# Reading a minibinder interface, swap by swap

The surface this binder covers combines the end of a helix, the edges of strands and several loops, with charged side chains scattered among small hydrophobic patches. It belongs to a bacterial PPC domain-containing protein, and the binder is a helical miniprotein of 94 residues.

Target sequence: MLVKTLSDAPERSFAVVLDPGEEAVASLLTFARDYGVTAGRFTGLGAFSGVTLGFFDPDKKDYDRIEIHEQVEVVNLTGNFATQGAEARVHPHAVVSKRDGTAWGGHLLEGHVRPTLEVMVTIDPVRLQRHTDPETGLPLLNLASGGD

Starting binder: DKLRRLKRLYRRYAREYRRKIDELEEEGEDEELEEVFEEYFVQLNRIKSRLFELAVEQGDEELKALLRQFGKTADEEEAIQKYEELFEKYFKSQ

Predicted structure:
């Protein structure tokens, strides 16, 4: 288990509201770039007119895609912000539900907002770094002090 | 005023971090130098954040566009240099 302190000082909090037609992953990345986010976390609620979820298959070292081409409720959006090199990175997961209440979850690859997505963001005054893991090819968090 | 405070904050950080970098380079302390670059990068991003917030509050589309001129770059040192160039130019013009 590896542990890193993110803040001993006041963090900053934001309400980020996305408009109809915006794509959620790209918009959160734009927010991170605009607001200089080097570490953060978020949760959100809302709805998508269409969504693509991913399931990482460790045998394939790739995502199986679940494409949902209909209006869904965003029951949960959760994730974090970090960096890789100087670039901002966003790692989002979501649970969405269809009209009949059946739910689907996974890594959020793409979500088109309609009519809104309300995201509560906390930014920490530290830097979290991701490094491409050679075994999986995924950009995993790499804390400065590796605990074995 | 918020802008004046940010200008002073940037110049204090730039001076302090440039001094630390010079000392560590002279001593050959590569690991400590990396930590100082990382800390500096965090502080520069915080200043960008406050400037962007100010630009939104004031409806300053020129400042927003200026702050968005940072291209996609993986190199931390290059990013720091771009921040310094941007902030020196912007704060001088204010």
């Amino acid at each position: 288990m590896l542990v890193k302190t993110l803040s001993d000082a006041p963090e900053r909090s934001f309400a980020v509201v996305l408009d109809p037609g915006e794509e959620a992953v790209a918009s959160l990345l734009t927010f991170a770039r605009d607001y200089g986010v080097t570490a953060g976390r978020f949760t959100g609620l809302g709805a998508f007119s269409g969504v693509t979820l991913g399931f990482f298959d460790p045998d394939k070292k790739d995502y199986d895609r679940i494409e949902i081409h209909e209006q869904v409720e965003v029951v949960n959006l959760t994730g974090n912000f970090a960096t890789q090199g100087a670039e901002a990175r966003v790692h989002p997961h979501a649970v969405v539900s269809k009209r009949d209440g059946t739910a689907w979850g996974g890594h959020l690859l793409e979500g088109h907002v309609r009519p809104t997505l309300e995201v509560m963001v906390t930014i920490d005054p530290v830097r979290l770094q991701r490094h491409t893991d050679p075994e999986t090819g995924l950009p995993l968090l790499n804390l400065a002090s590796g605990g074995d | 005023d918020k802008l004046r405070r940010l200008k002073r904050l940037y110049r204090r950080y730039a001076r302090e971090y440039r001094r630390k970098i010079d000392e560590l380079e002279e001593e050959g302390e590569d690991e400590e130098l990396e930590e100082v670059f990382e800390e500096y990068f965090v502080q520069l991003n915080r200043i960008k954040s406050r400037l962007f917030e100010l630009a939104v509050e004031q409806g300053d589309e020129e400042l927003k566009a200026l702050l968005r001129q940072f291209g996609k770059t993986a190199d931390e040192e290059e990013a720091i240099q771009k921040y310094e160039e941007l902030f020196e130019k912007y704060f001088k013009s204010q």

The binder's second helix runs past the target's Arg127, Thr38, Tyr35 and Arg12. Its third helix reaches target Asp34, while the following loop and fourth helix lie near target Ala86.

All structures and binding effects here are computed, and none has been tested experimentally. Each mutant is made from the best design so far and compared with it.

## Val42Ala

Problem: What happens to predicted affinity when Val42Ala is introduced into the binder?

Solution: Predicted affinity falls. Val42, in the second helix, rests against the target's Val126 and Arg127. Alanine only grazes target Thr38, and binder Glu38 also stops packing against Arg127. A lone methyl group is probably too short to fill the space, so valine stays.

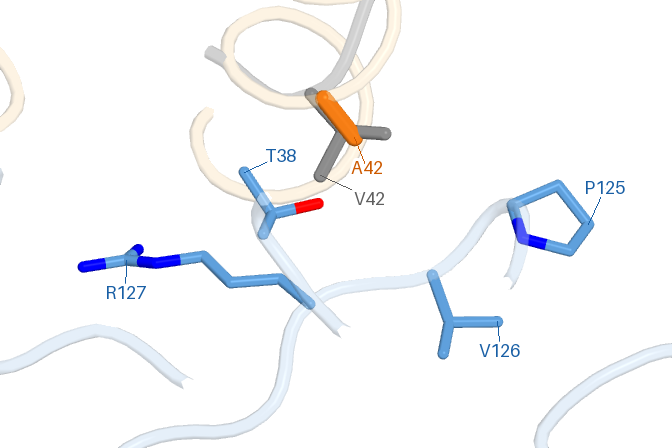
Val42Ala near target Thr38, Pro125, Val126 and Arg127, with the old side chain gray, the new one orange and target residues blue. These views use one predicted model apiece and draw its polar contacts as dashes; the text follows the consensus of the predictions, so the two can differ.

## Glu53Leu

Problem: With Glu53Leu, is modelled binding tightened or loosened?

Solution: Loosened, by the look of the model. Glu53, farther along the second helix, forms a salt bridge with target Arg12. Leucine trades this for contact with target Tyr35, and binder Arg50 no longer leans on Arg12. The hydrophobic contact apparently cannot repay the lost charge pair. Glutamate stays.

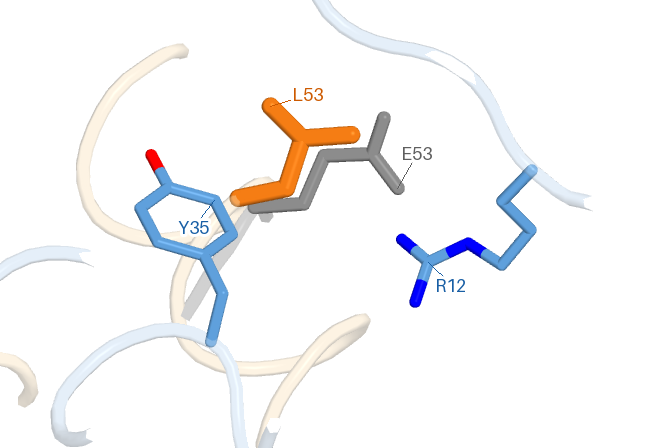
Glu53Leu beside target Arg12 and Tyr35.

## Val42Gln+Glu76Trp

Problem: Is the Val42Gln+Glu76Trp mutant predicted to retain less affinity than the best design so far?

Solution: Yes, far less is predicted. Val42 ordinarily nestles against target Val126 and Arg127, and Glu76, in the fourth helix, forms a salt bridge with that same arginine. The mutant cannot be placed reliably on the target, so its contacts are unknown. Added polarity at 42 or bulk and lost charge at 76 could be responsible. Neither swap is kept.

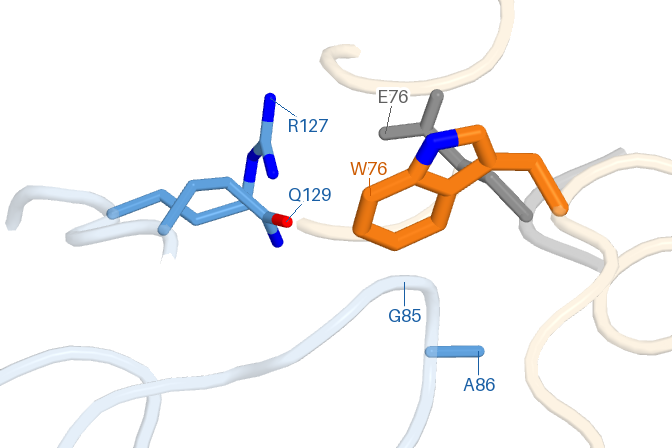
Glu76Trp with target Gly85, Ala86, Arg127 and Gln129.

## Ala74Gln

Problem: If you tried Ala74Gln, what would you expect for binding?

Solution: Essentially no predicted change. Binder Ala74, in the loop before the fourth helix, makes a backbone-to-backbone hydrogen bond with target Ala86. Glutamine preserves it, although binder Thr73 loses its backbone bond to target Glu87. A contact made by the main chain plausibly tolerates a different side chain. Alanine stays.

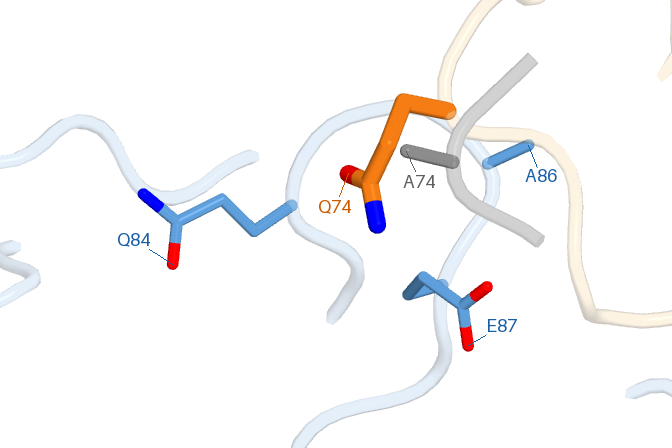
Ala74Gln near target Gln84, Ala86 and Glu87.

## Ala79Leu

Problem: Which direction does predicted binding move with Ala79Leu?

Solution: Upward, in the model. From the fourth helix, Ala79 only just reaches target Ala86, whereas leucine packs against it. Binder Glu76 also settles against target Gly85 and Ala86, though the Thr73 bond to target Glu87 disappears. The longer hydrophobic side chain seems to close a gap. Leu79 is carried forward.

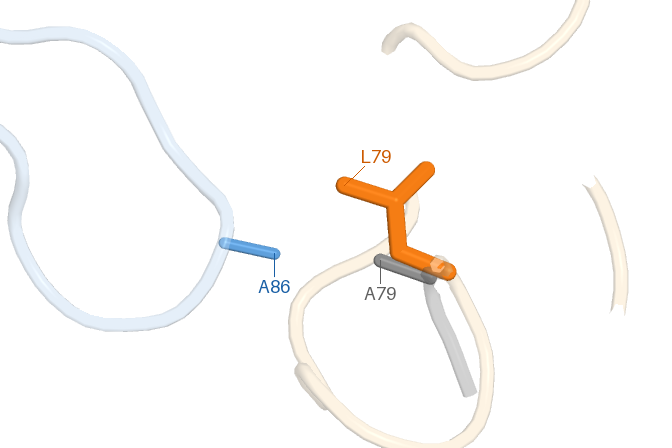
Ala79Leu beside target Ala86.

## Val42Ala with Leu79 in place

Problem: What happens to predicted affinity when Val42Ala is introduced into this updated binder?

Solution: Predicted affinity falls sharply. Without valine against target Val126 and Arg127, the model finds no dependable binding arrangement. Leu79 evidently does not make up for the smaller side chain, and Val42 stays.

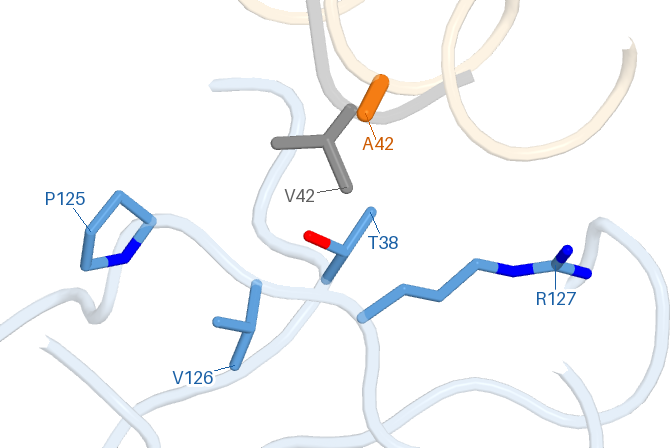
Val42Ala with target Thr38, Pro125, Val126 and Arg127.

## Ser49Gly

Problem: With Ser49Gly, is modelled binding tightened or loosened?

Solution: Tightened greatly, by the look of the model. Ser49, in the second helix, hydrogen bonds to target Arg12 and the backbone of target Tyr35, and presses against that tyrosine. Glycine merely brushes target Asp34, Tyr35 and Gly36, and binder Glu76 loses contact with target Ala86.

The contacts do not explain this gain. Removing the side chain may let the helix sit more comfortably, or spare a hydroxyl the cost of leaving water. Gly49 is carried forward.

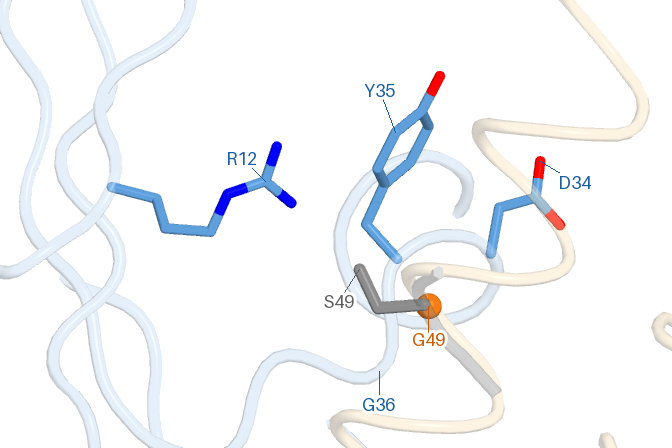
Ser49Gly near target Arg12, Asp34, Tyr35 and Gly36.

## Glu76Phe

Problem: Is the Glu76Phe mutant predicted to retain less affinity than the best design so far?

Solution: Yes, the prediction is much lower. Glu76 lies against target Gly85 and pairs with target Arg127, while phenylalanine holds no lasting contact. Binder Phe41 picks up target Ala86, but Leu79 loses it. This single swap suggests that the acid helps seat the fourth helix in a way an aromatic ring cannot. Glutamate stays.

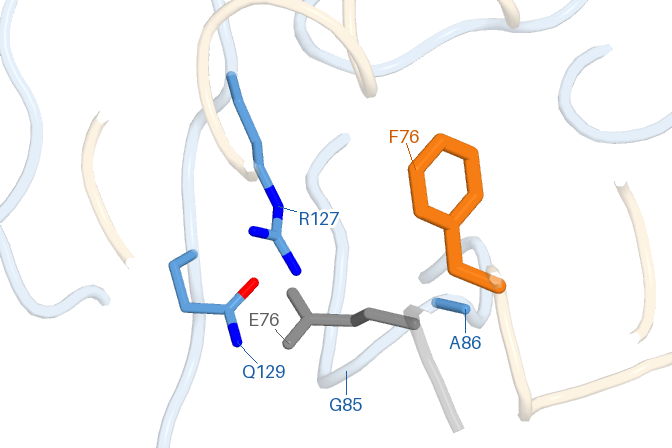
Glu76Phe with target Gly85, Ala86, Arg127 and Gln129.

## Ala74Ile+Glu76Met

Problem: If you tried Ala74Ile+Glu76Met, what would you expect for binding?

Solution: A large predicted decline. Ile74 packs against target Gly85 and Ala86 but lacks alanine's backbone bond, and Met76 gives up the Arg127 salt bridge without finding a stable partner. Binder Lys72 gains a salt bridge to target Glu87, and binder Glu34 meets target Gly147. However, Phe41 leaves target Thr38 and Leu79 leaves target Ala86.

Losing the acid is a likely cause, given Glu76Phe, but isoleucine may contribute. Neither swap is kept.

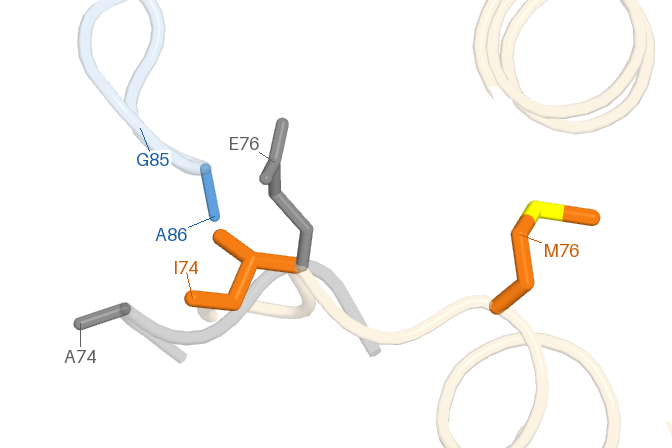
Ala74Ile+Glu76Met near target Gly85 and Ala86, with the old binder laid onto the new pose.

## Phe52Thr

Problem: Which direction does predicted binding move with Phe52Thr?

Solution: Downward, in the model. Phe52, in the second helix, covers target Asp34 and Tyr35. Threonine still touches both and adds a hydrogen bond to the Asp34 backbone, while binder Thr73 regains its bond to target Glu87. The ring's broad surface is probably worth more than these polar gains. Phenylalanine stays.

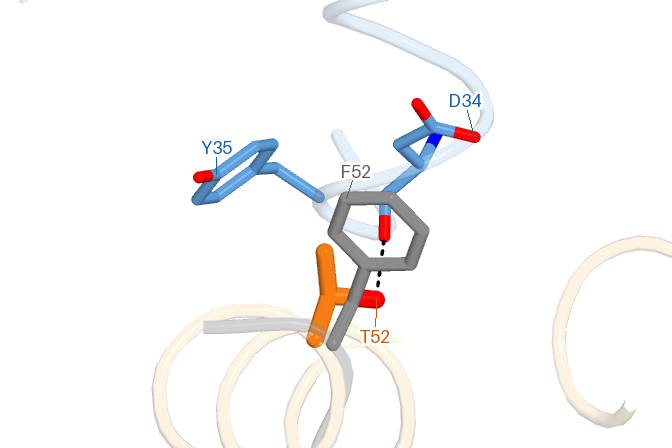
Phe52Thr beside target Asp34 and Tyr35.

## Arg68Tyr

Problem: What happens to predicted affinity when Arg68Tyr is introduced?

Solution: Predicted affinity falls steeply. Arg68 reaches from the third helix to form a salt bridge with target Asp34. With tyrosine, the binder's placement becomes too uncertain to read contacts from. A neutral, stiffer side chain presumably cannot replace that long, positive reach. Arginine stays.

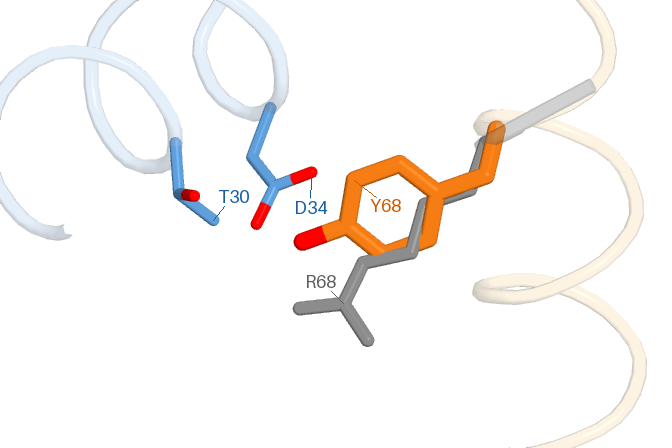
Arg68Tyr near target Thr30 and Asp34, with the mutant laid onto the earlier design's pose.

## Arg50Lys

Problem: With Arg50Lys, is modelled binding tightened or loosened?

Solution: Seemingly neither, in the model. Arg50, in the second helix, leans on target Arg12 despite their like charges. Lysine does the same and adds a salt bridge to target Asp8. Binder Glu53 gains a hydrogen bond to target Thr5, and Glu76 touches target Ala86 again. These additions bring no clear benefit, perhaps because water competes for the polar ones. Arginine stays.

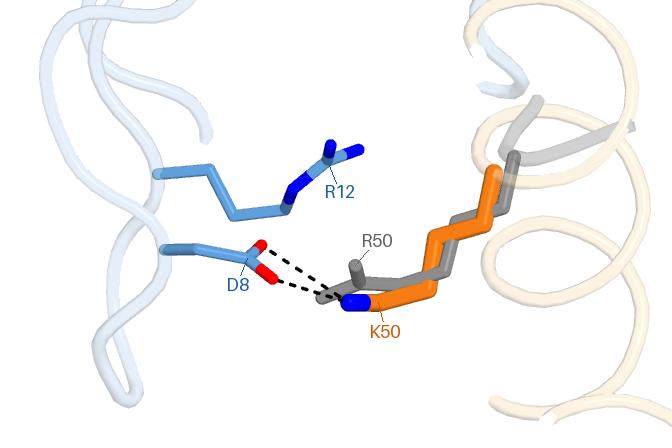
Arg50Lys with target Asp8 and Arg12.

## Gly71Thr

Problem: Is the Gly71Thr mutant predicted to retain less affinity than the best design so far?

Solution: No, it is predicted to retain about the same. Gly71, in the loop after the third helix, skims target Glu87. Threonine instead rests on target Arg33, and binder Phe41 and Glu76 both gain contact with target Ala86. Why the extra packing brings no gain is unclear. Glycine stays.

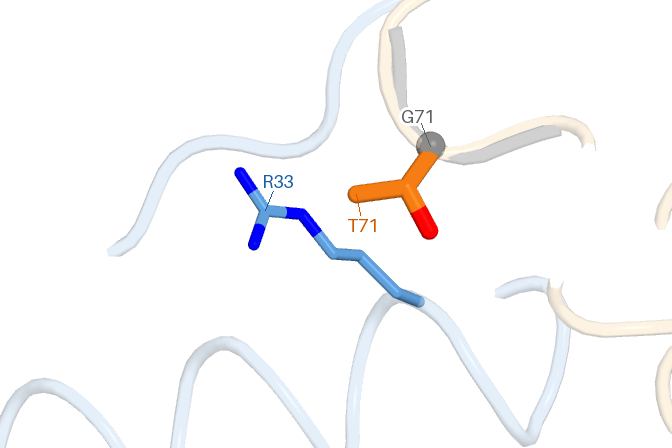
Gly71Thr beside target Arg33.

## Glu38Asn+Arg46Asp

Problem: If you tried Glu38Asn+Arg46Asp, what would you expect for binding?

Solution: A predicted improvement. Both positions lie in the second helix. Glu38 by now forms a salt bridge with target Arg127; asparagine replaces it with a hydrogen bond and still packs there. Position 46 only grazes target Gly36, whether arginine or aspartate.

A neutral partner may suffice for Arg127, which already pairs with binder Glu76, or reversing the charge at 46 may suit the target's nearby arginines. Neither swap is tested alone, so the credit cannot be assigned. Both are carried forward.

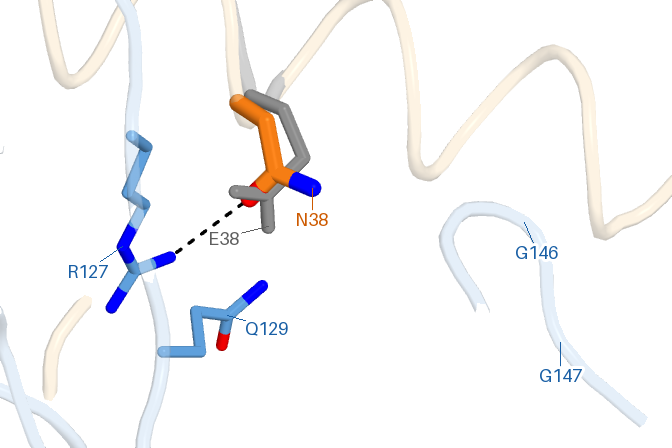
Glu38Asn with target Arg127, Gln129, Gly146 and Gly147.

## Ala65Glu+Glu76Ala

Problem: Which direction does predicted binding move with Ala65Glu+Glu76Ala?

Solution: Far downward, in the model. Position 65, in the third helix, has no persistent target contact before or after. Ala76 loses glutamate's hold on target Gly85 and Arg127, and Leu79 again slips off target Ala86. Binder Arg68 gains packing on target Asp34, as does Ala74 on Ala86. The result fits the other replacements of Glu76, though an effect of Glu65 cannot be excluded. Neither swap is kept.

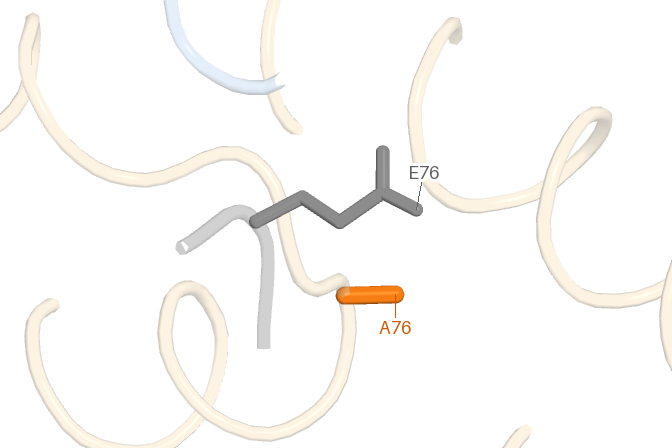
Glu76Ala, with the old binder laid onto the new pose and no target residue close enough to be drawn.

## What this target wants from a binder

The best design overall carries Glu38Asn+Arg46Asp+Ser49Gly+Ala79Leu. It is predicted to bind far better than the starting binder, with a confidently modelled interface.

Final binder: DKLRRLKRLYRRYAREYRRKIDELEEEGEDEELEEVFNEYFVQLNDIKGRLFELAVEQGDEELKALLRQFGKTADEEELIQKYEELFEKYFKSQ

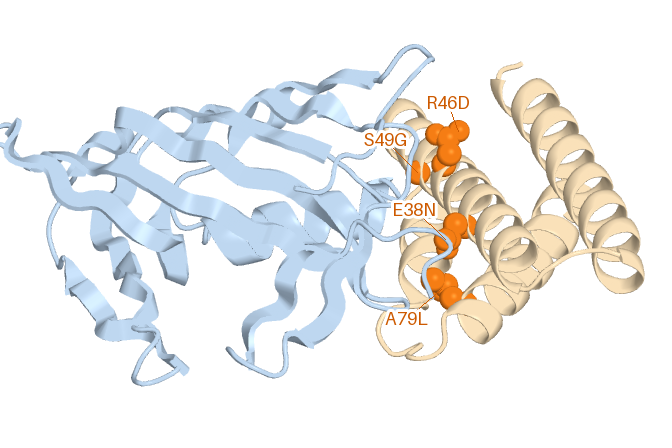
The whole final complex, with the target pale blue, the binder pale orange and side chains that differ from the start as orange spheres.

The predictions favor three charge pairs: binder Glu76 with target Arg127, binder Arg68 with target Asp34, and binder Glu53 with target Arg12. Between them, they favor hydrophobic packing, with valine at 42 against target Pro125, Val126 and Arg127, phenylalanine at 52 over Asp34 and Tyr35, and leucine at 79 on Ala86. Binder Phe41, Asn45 and Lys48 also line the interface, but no swap probes them.

The models prefer glycine to serine at 49, and favor Asn38 and Asp46 as a pair. They are indifferent to Lys50, Thr71 and Gln74. The predictions argue against neutralizing the three charge pairs, shrinking Val42 or Phe52, and assuming that an extra hydrogen bond raises predicted affinity.